Substitutions in an antibody Fv against a YdhG-like protein

The target is a bacterial YdhG-like domain-containing protein. The site combines a helix with a neighbouring strand and loops.

Target sequence: MPGWKRQIGQRIDAIVTRVCPDVQKAVKWNTPLYGKEDGRFFAMYCYRNYVQLTFLRGTSLTPVPPVSSKMEGTRYVHIRENDVLDEALIADWIVQASRLPGVKL

Starting Fv: VH: QVQLVQSGAEVKKPGSSVKVSCKASGYTFTDYAISWVRQAPGQGLEYLGYIILKSGYTNYNDKFKGRVTITADKSTSTAYMELSSLRSEDTAVYYCARLWVDWYSRRLDVWGQGTMVTVSS VL: DVVMTQSPLSLPVTLGQPASISCRSSQSLVRSNGDNLLYWFQQRPGQSPRRLIYKASNRASGVPDRFSGSGSGTDFTLKISRVEAEDVGVYYCMQLLQTPATFGQGTKLEIK

Co-folded model of the target and the binder:
Amino acid sequence: MPGWKRQIGQRIDAIVTRVCPDVQKAVKWNTPLYGKEDGRFFAMYCYRNYVQLTFLRGTSLTPVPPVSSKMEGTRYVHIRENDVLDEALIADWIVQASRLPGVKL
Amino acid sequence: QVQLVQSGAEVKKPGSSVKVSCKASGYTFTDYAISWVRQAPGQGLEYLGYIILKSGYTNYNDKFKGRVTITADKSTSTAYMELSSLRSEDTAVYYCARLWVDWYSRRLDVWGQGTMVTVSS
Amino acid sequence: DVVMTQSPLSLPVTLGQPASISCRSSQSLVRSNGDNLLYWFQQRPGQSPRRLIYKASNRASGVPDRFSGSGSGTDFTLKISRVEAEDVGVYYCMQLLQTPATFGQGTKLEIK
């Protein structure tokens, strides 16, 4: 895994931990999952050319994350090597998502 | 109609603090962020920082780190900027401005009328 | 911090003539989707700034069509096709790609 993907993953994990200190972390299907007692709300996955952030109830967030999914309610963000990371917006999305009903996977 | 209305002018001594308010109306307060920008007499614009109203997340310009605090009261739709340890070079008009944040863009679209803060001995 | 450099800093113009203001950034302002996070503001004498152009080339609501923005990457231009008396003021470019937001020095537009 290229170092830029690892750095982005570490920054996102730090944001999640900071804004949701009680978050439950797990790895399923080689994918870091973030949740609470009622289910998951966020995930990350490293693809070849981008890091994917998954918001399982993304259509209920304000603003709605930009990339659509075949899974109802789910939205993605694709972070590429030269993207400037908007940590404030990601933090706000995590807070919102953590307050929505979780999704069982 | 979207409006940002700021508190009145202030005269302060060096070493003191000032807290400027910015009351928003005409939109859903928590859908946006509020930024603070200042302009010294005869000078250009300088960014202080912002608060994302939904989460309370703040980001500050490192130049002002430790001296600026941005807060908000959702029940009154009011944002605040406090600048401490004032110096004469902090004399400026202080503006609040509404910040739209999207993954692909950010915009400062509505500005308050400005608050003159004068720091003199 | 991204440094924004405007030229000219003073721009005397005859009524009805065009005006052009240049803005250069120390880093590219383009997002991966092709948008340039470069903005133009107008500050009339004694007033707060107001938005003219967002994302390099889009006029804000209520801005006359004699104002236009162009450019990409590090080099941007604000043009006024025919200057009117109400256009007197200081024009600023601003980047919002990275925090803190940073502004150009301002270009004071005056009628000769």

Numbering runs sequentially along each chain, not by an antibody scheme. All structures and outcomes here are computed, so each change in binding is a prediction rather than a measurement.

The target offers a hydrophobic patch of Pro66, Val77, Ile79, Leu89, Ile90 and Trp93, with acidic Asp83, Asp86 and Asp92 nearby. Initially, CDR-H3 covers the patch, CDR-H2 lies along the helix, and VL meets target Asp83 and Val84. Each design is built from and compared with the reference, the best design so far, beginning with the starting Fv.

Design 1 combines VH K54T, VH R106N and VL L97T, and predicted affinity is much lower. In the reference, VH Lys54 rests against target Gln96, VH Arg106 forms a salt bridge with target Asp86, and VL Leu97 touches target Val84. The variant cannot be placed reliably, so its contacts are unknown. Asparagine cannot replace the charge pairing, which is one plausible cost.

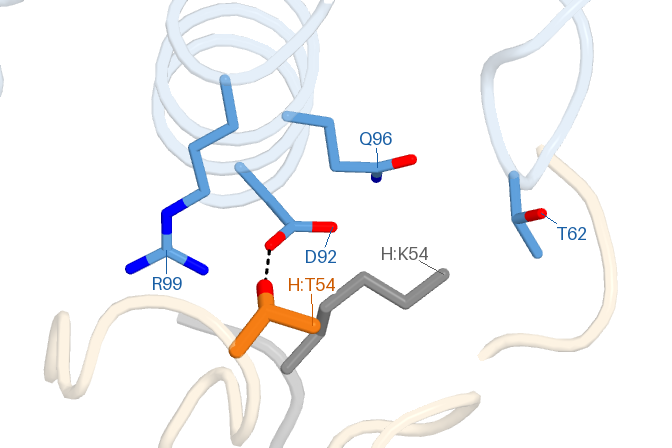
VH K54T near target Thr62, Asp92, Gln96 and Arg99, with the old side chain gray, the new one orange and the target blue. Each close-up shows one of several predicted models, with close polar atoms joined by dashes; some don't hold up in repeat predictions, and the text doesn't count them.

Design 2, VL R31N with VL S32K, is expected to hurt. VL Arg31 normally hydrogen-bonds to the backbone of target Val84, and VL Ser32 to target Asp83. The new arrangement is uncertain, but asparagine may be too short for the first bond, and lysine, despite its complementary charge, too long for the second.

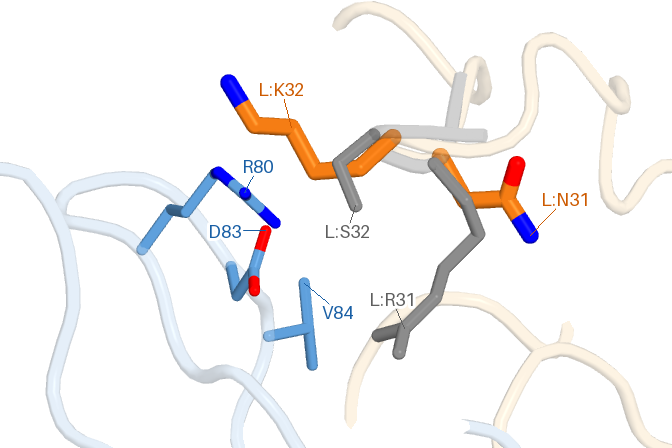
VL R31N and S32K beside target Arg80, Asp83 and Val84.

Design 3 carries VH V101K and W103F, and predicted affinity falls sharply. In the reference, VH Val101 leans on target Leu89 while VH Trp103 spans the hydrophobic patch. No dependable structure emerges. A smaller ring and a new charge could each suit this nonpolar surface poorly.

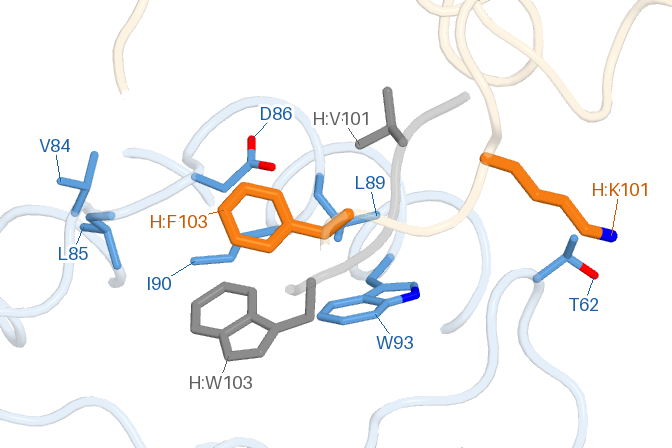
VH V101K and W103F overlaid on the reference pose, near target Leu89, Ile90 and Trp93.

With VH S55R and VL R31Y, design 4 has far lower predicted affinity. VH Ser55 fits closely against target Asp92, hydrogen-bonding through both backbone and side chain. Arginine may be too bulky to keep that geometry, and tyrosine may lose the VL bond to target Val84. With the variant's placement unresolved, both remain inferences.

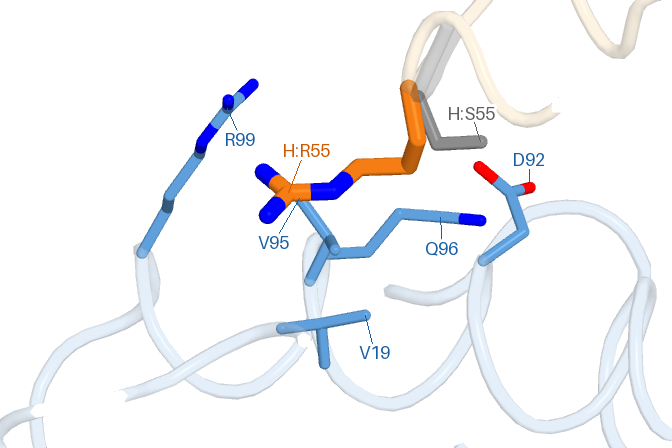
VH S55R overlaid on the reference pose, near target Asp92, Val95, Gln96 and Arg99.

Design 5 introduces VH D31Y and D102P, which are expected to hurt greatly. The original aspartates only graze the target, VH Asp31 at Thr62 and VH Asp102 at Pro63 and Leu89. These contacts do not explain the loss, and the new ones are undetermined. Proline might distort CDR-H3 immediately before VH Trp103.

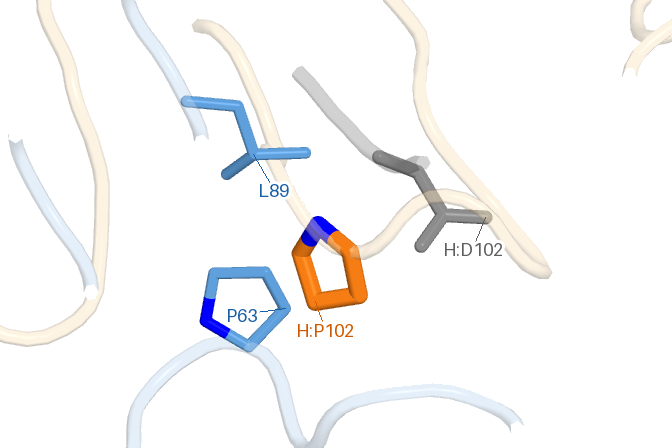
VH D102P beside target Pro63 and Leu89.

Design 6 makes the single substitution VH Y50I, and predicted affinity is about unchanged. The tyrosine lies against target Ala88, whereas isoleucine makes no persistent contact, suggesting that this interaction contributes little. The substitution is not kept.

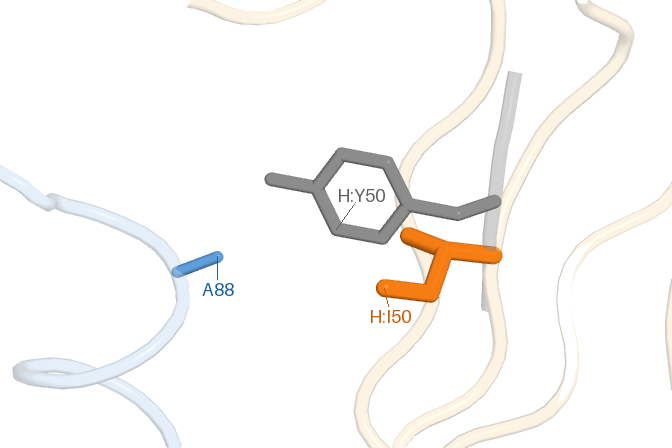
VH Y50I beside target Ala88.

In design 7, VH W103P and VL S32N give much lower predicted affinity. The complex is poorly defined. Proline cannot cover the hydrophobic patch as an indole ring does and may also bend the loop, while asparagine may disturb the hydrogen bond to target Asp83.

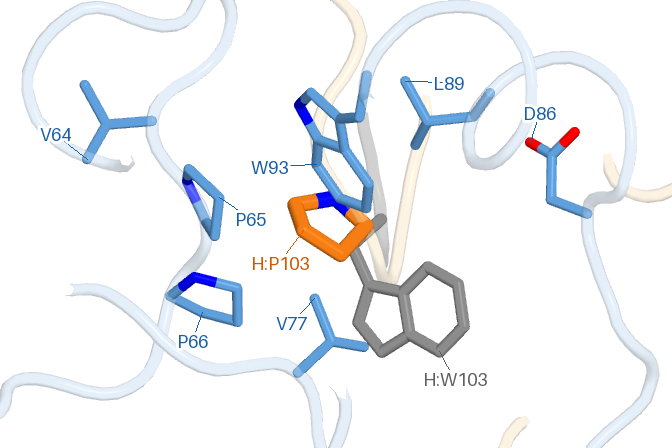
VH W103P among target Pro66, Val77, Leu89 and Trp93.

Design 8 pairs VH S55R with VH W103F and is expected to hurt badly. It alters both the hydrogen bonding at target Asp92 and the ring on the hydrophobic patch, and yields no trustworthy placement. Each substitution has appeared in another large loss, but neither alone, so their shares cannot be separated.

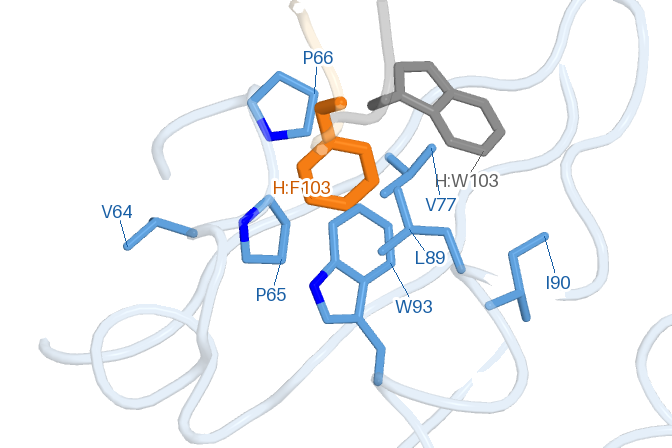
VH W103F overlaid on the reference pose, among target Pro66, Val77, Leu89, Ile90 and Trp93.

Design 9 brings together VH D31L, VL Q98I and VL T99V, and predicted affinity is higher. VH Leu31 settles against target Thr62, which aspartate only brushes. VL Ile98 keeps the contact that glutamine makes with target Val84, and VL position 99 has no lasting target contact with either side chain. Nonpolar groups plausibly match the methyl groups of threonine and valine better, though no single substitution can take the credit. All three carry forward in the new reference.

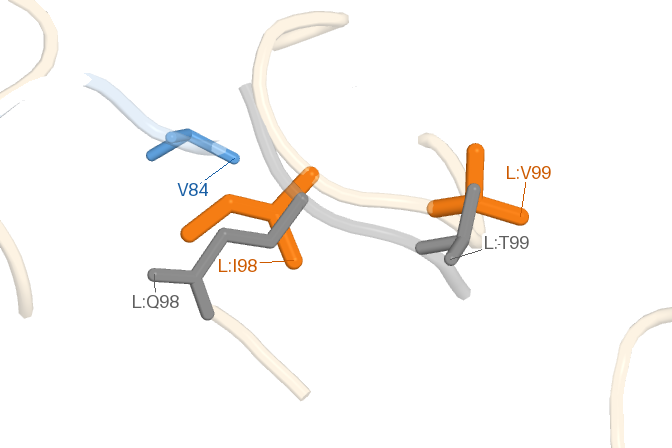
VL Q98I and T99V with target Val84.

Design 10 tests VH V101K alone, and predicted affinity is far lower. Valine provides a compact nonpolar partner for target Leu89. Although the variant's contacts cannot be established, a long, charged lysine probably fits badly there. This substitution could be enough to account for design 3.

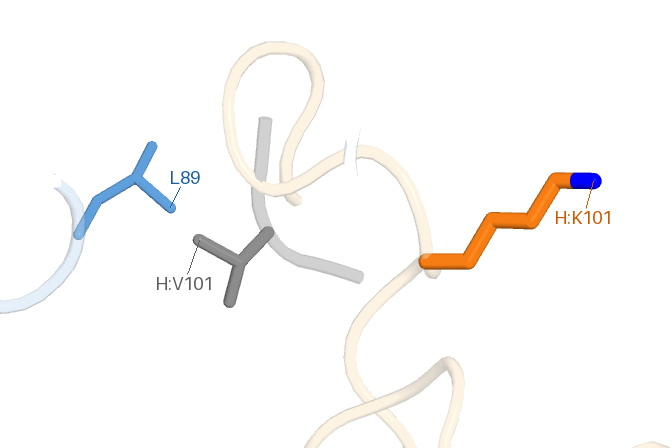
VH V101K overlaid on the reference pose, beside target Leu89.

The substitutions in design 11, VH D102N, VH R106G and VL R31A, are expected to hurt severely. Glycine cannot make the salt bridge to target Asp86, nor can an alanine side chain hydrogen-bond to target Val84. These losses seem likelier causes than the change at VH Asp102, which only skims target Pro63 and Leu89, but the model is too uncertain to confirm it.

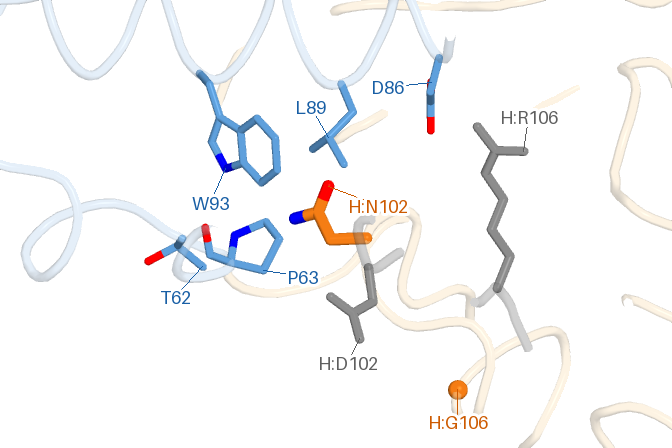
VH D102N and R106G overlaid on the reference pose, near target Pro63, Asp86 and Leu89.

Design 12 changes only VH Y104Q, and predicted affinity drops steeply. The tyrosine sits against target Pro66, and aromatic faces generally pair well with proline rings. The variant has no clear binding arrangement, but flexible, polar glutamine probably cannot supply an equivalent surface.

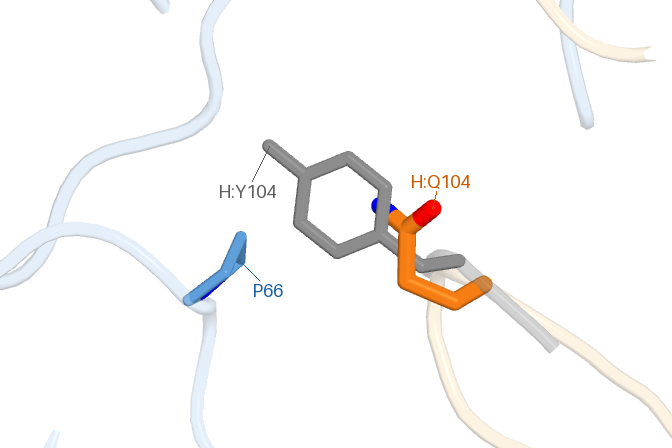
VH Y104Q beside target Pro66.

For design 13, with VH I52H, Y104A and R106Y, predicted affinity is much lower. In the reference, these positions meet target Asp92, Pro66 and Asp86, respectively, and their new contacts are unresolved. Losing the ring at VH 104 is a likely cost given design 12, and losing the salt bridge may add to it.

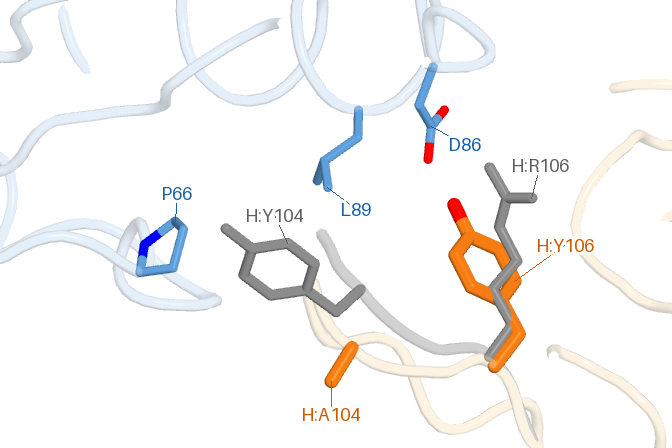
VH Y104A and R106Y overlaid on the reference pose, near target Pro66, Asp86 and Leu89.

Design 14, VH Y57I, is expected to help greatly. In the current reference the tyrosine contacts only target Ala88, while isoleucine reaches Ala88, Ala91 and Asp92. A compact, branched side chain seems to fit more closely against the helix face left open by the small alanines. This design becomes the reference.

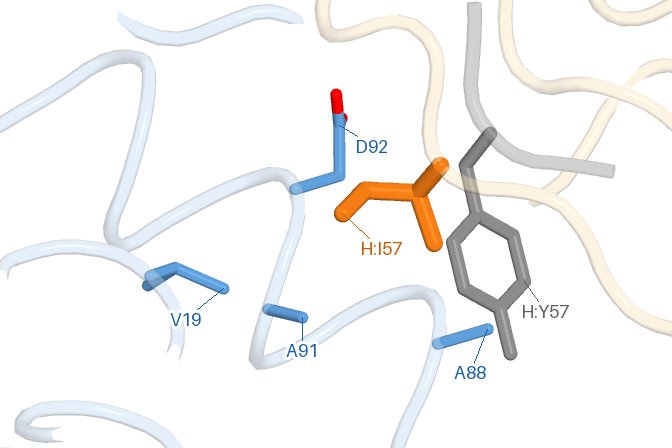
VH Y57I with target Val19, Ala88, Ala91 and Asp92.

Design 15 adds VH W100Y and VL P100L, and predicted affinity rises. VH Trp100 rests on target Pro63, which tyrosine only grazes, and VL position 100 makes no sustained target contact before or after. Elsewhere, VH Lys54 gains target Thr62, VH Trp103 loses target Leu89, and VL Ile98 loses target Val84. These contacts do not readily explain the gain, which may reflect a shift in the loops. Both substitutions are kept.

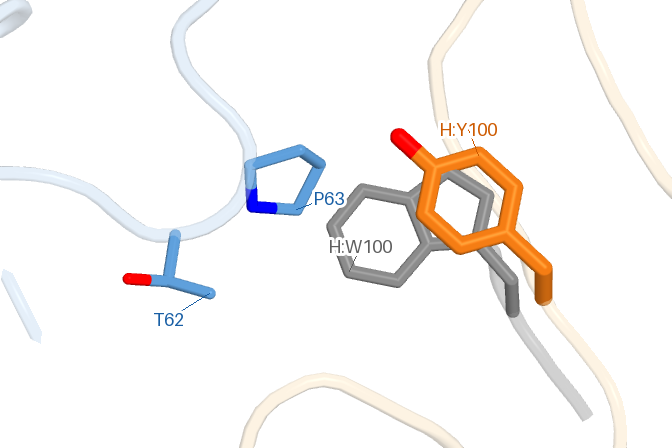
VH W100Y beside target Thr62 and Pro63.

Design 15 is the best overall, with a confidently modelled interface and much higher predicted affinity than the start. It carries VH D31L, Y57I and W100Y, and VL Q98I, T99V and P100L.

Final Fv: VH: QVQLVQSGAEVKKPGSSVKVSCKASGYTFTLYAISWVRQAPGQGLEYLGYIILKSGITNYNDKFKGRVTITADKSTSTAYMELSSLRSEDTAVYYCARLYVDWYSRRLDVWGQGTMVTVSS VL: DVVMTQSPLSLPVTLGQPASISCRSSQSLVRSNGDNLLYWFQQRPGQSPRRLIYKASNRASGVPDRFSGSGSGTDFTLKISRVEAEDVGVYYCMQLLIVLATFGQGTKLEIK

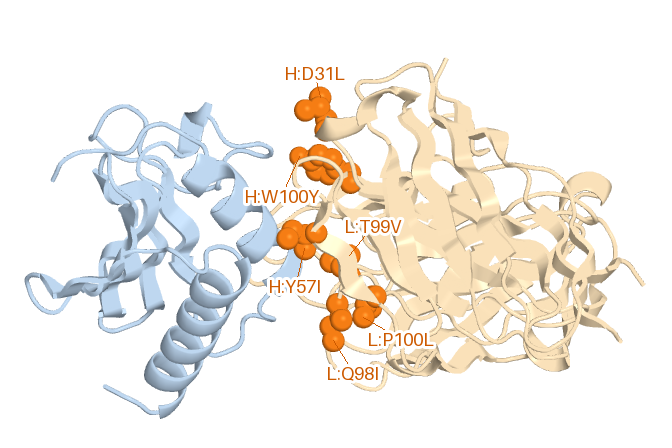
The final complex, with the target pale blue, the Fv pale orange and side chains that differ from the start as orange spheres.

Against this target, the predictions favor a nonpolar CDR-H3 core: compact VH Val101 on target Leu89, aromatic VH Tyr104 on target Pro66, and broad VH Trp103 across the hydrophobic patch. They also favor branched VH Ile57 against the helix. Single substitutions support the choices at VH 57, 101 and 104, while the case for Trp103 rests on its contacts and on combined changes.

Around that core, they favor keeping VH Arg106 paired with target Asp86, small VH Ser55 bonded to target Asp92, and VL Arg31 and Ser32 bonded to target Val84 and Asp83, although these too are changed only in combination. Nonpolar side chains at VH 31 and VL 98 belong to a favorable group, and VH 50 tolerates isoleucine. The changes to avoid are lysine at VH 101, loss of the ring at VH 104 and, more tentatively, proline at VH 102 or 103, a smaller ring at VH 103, or replacement of those polar partners.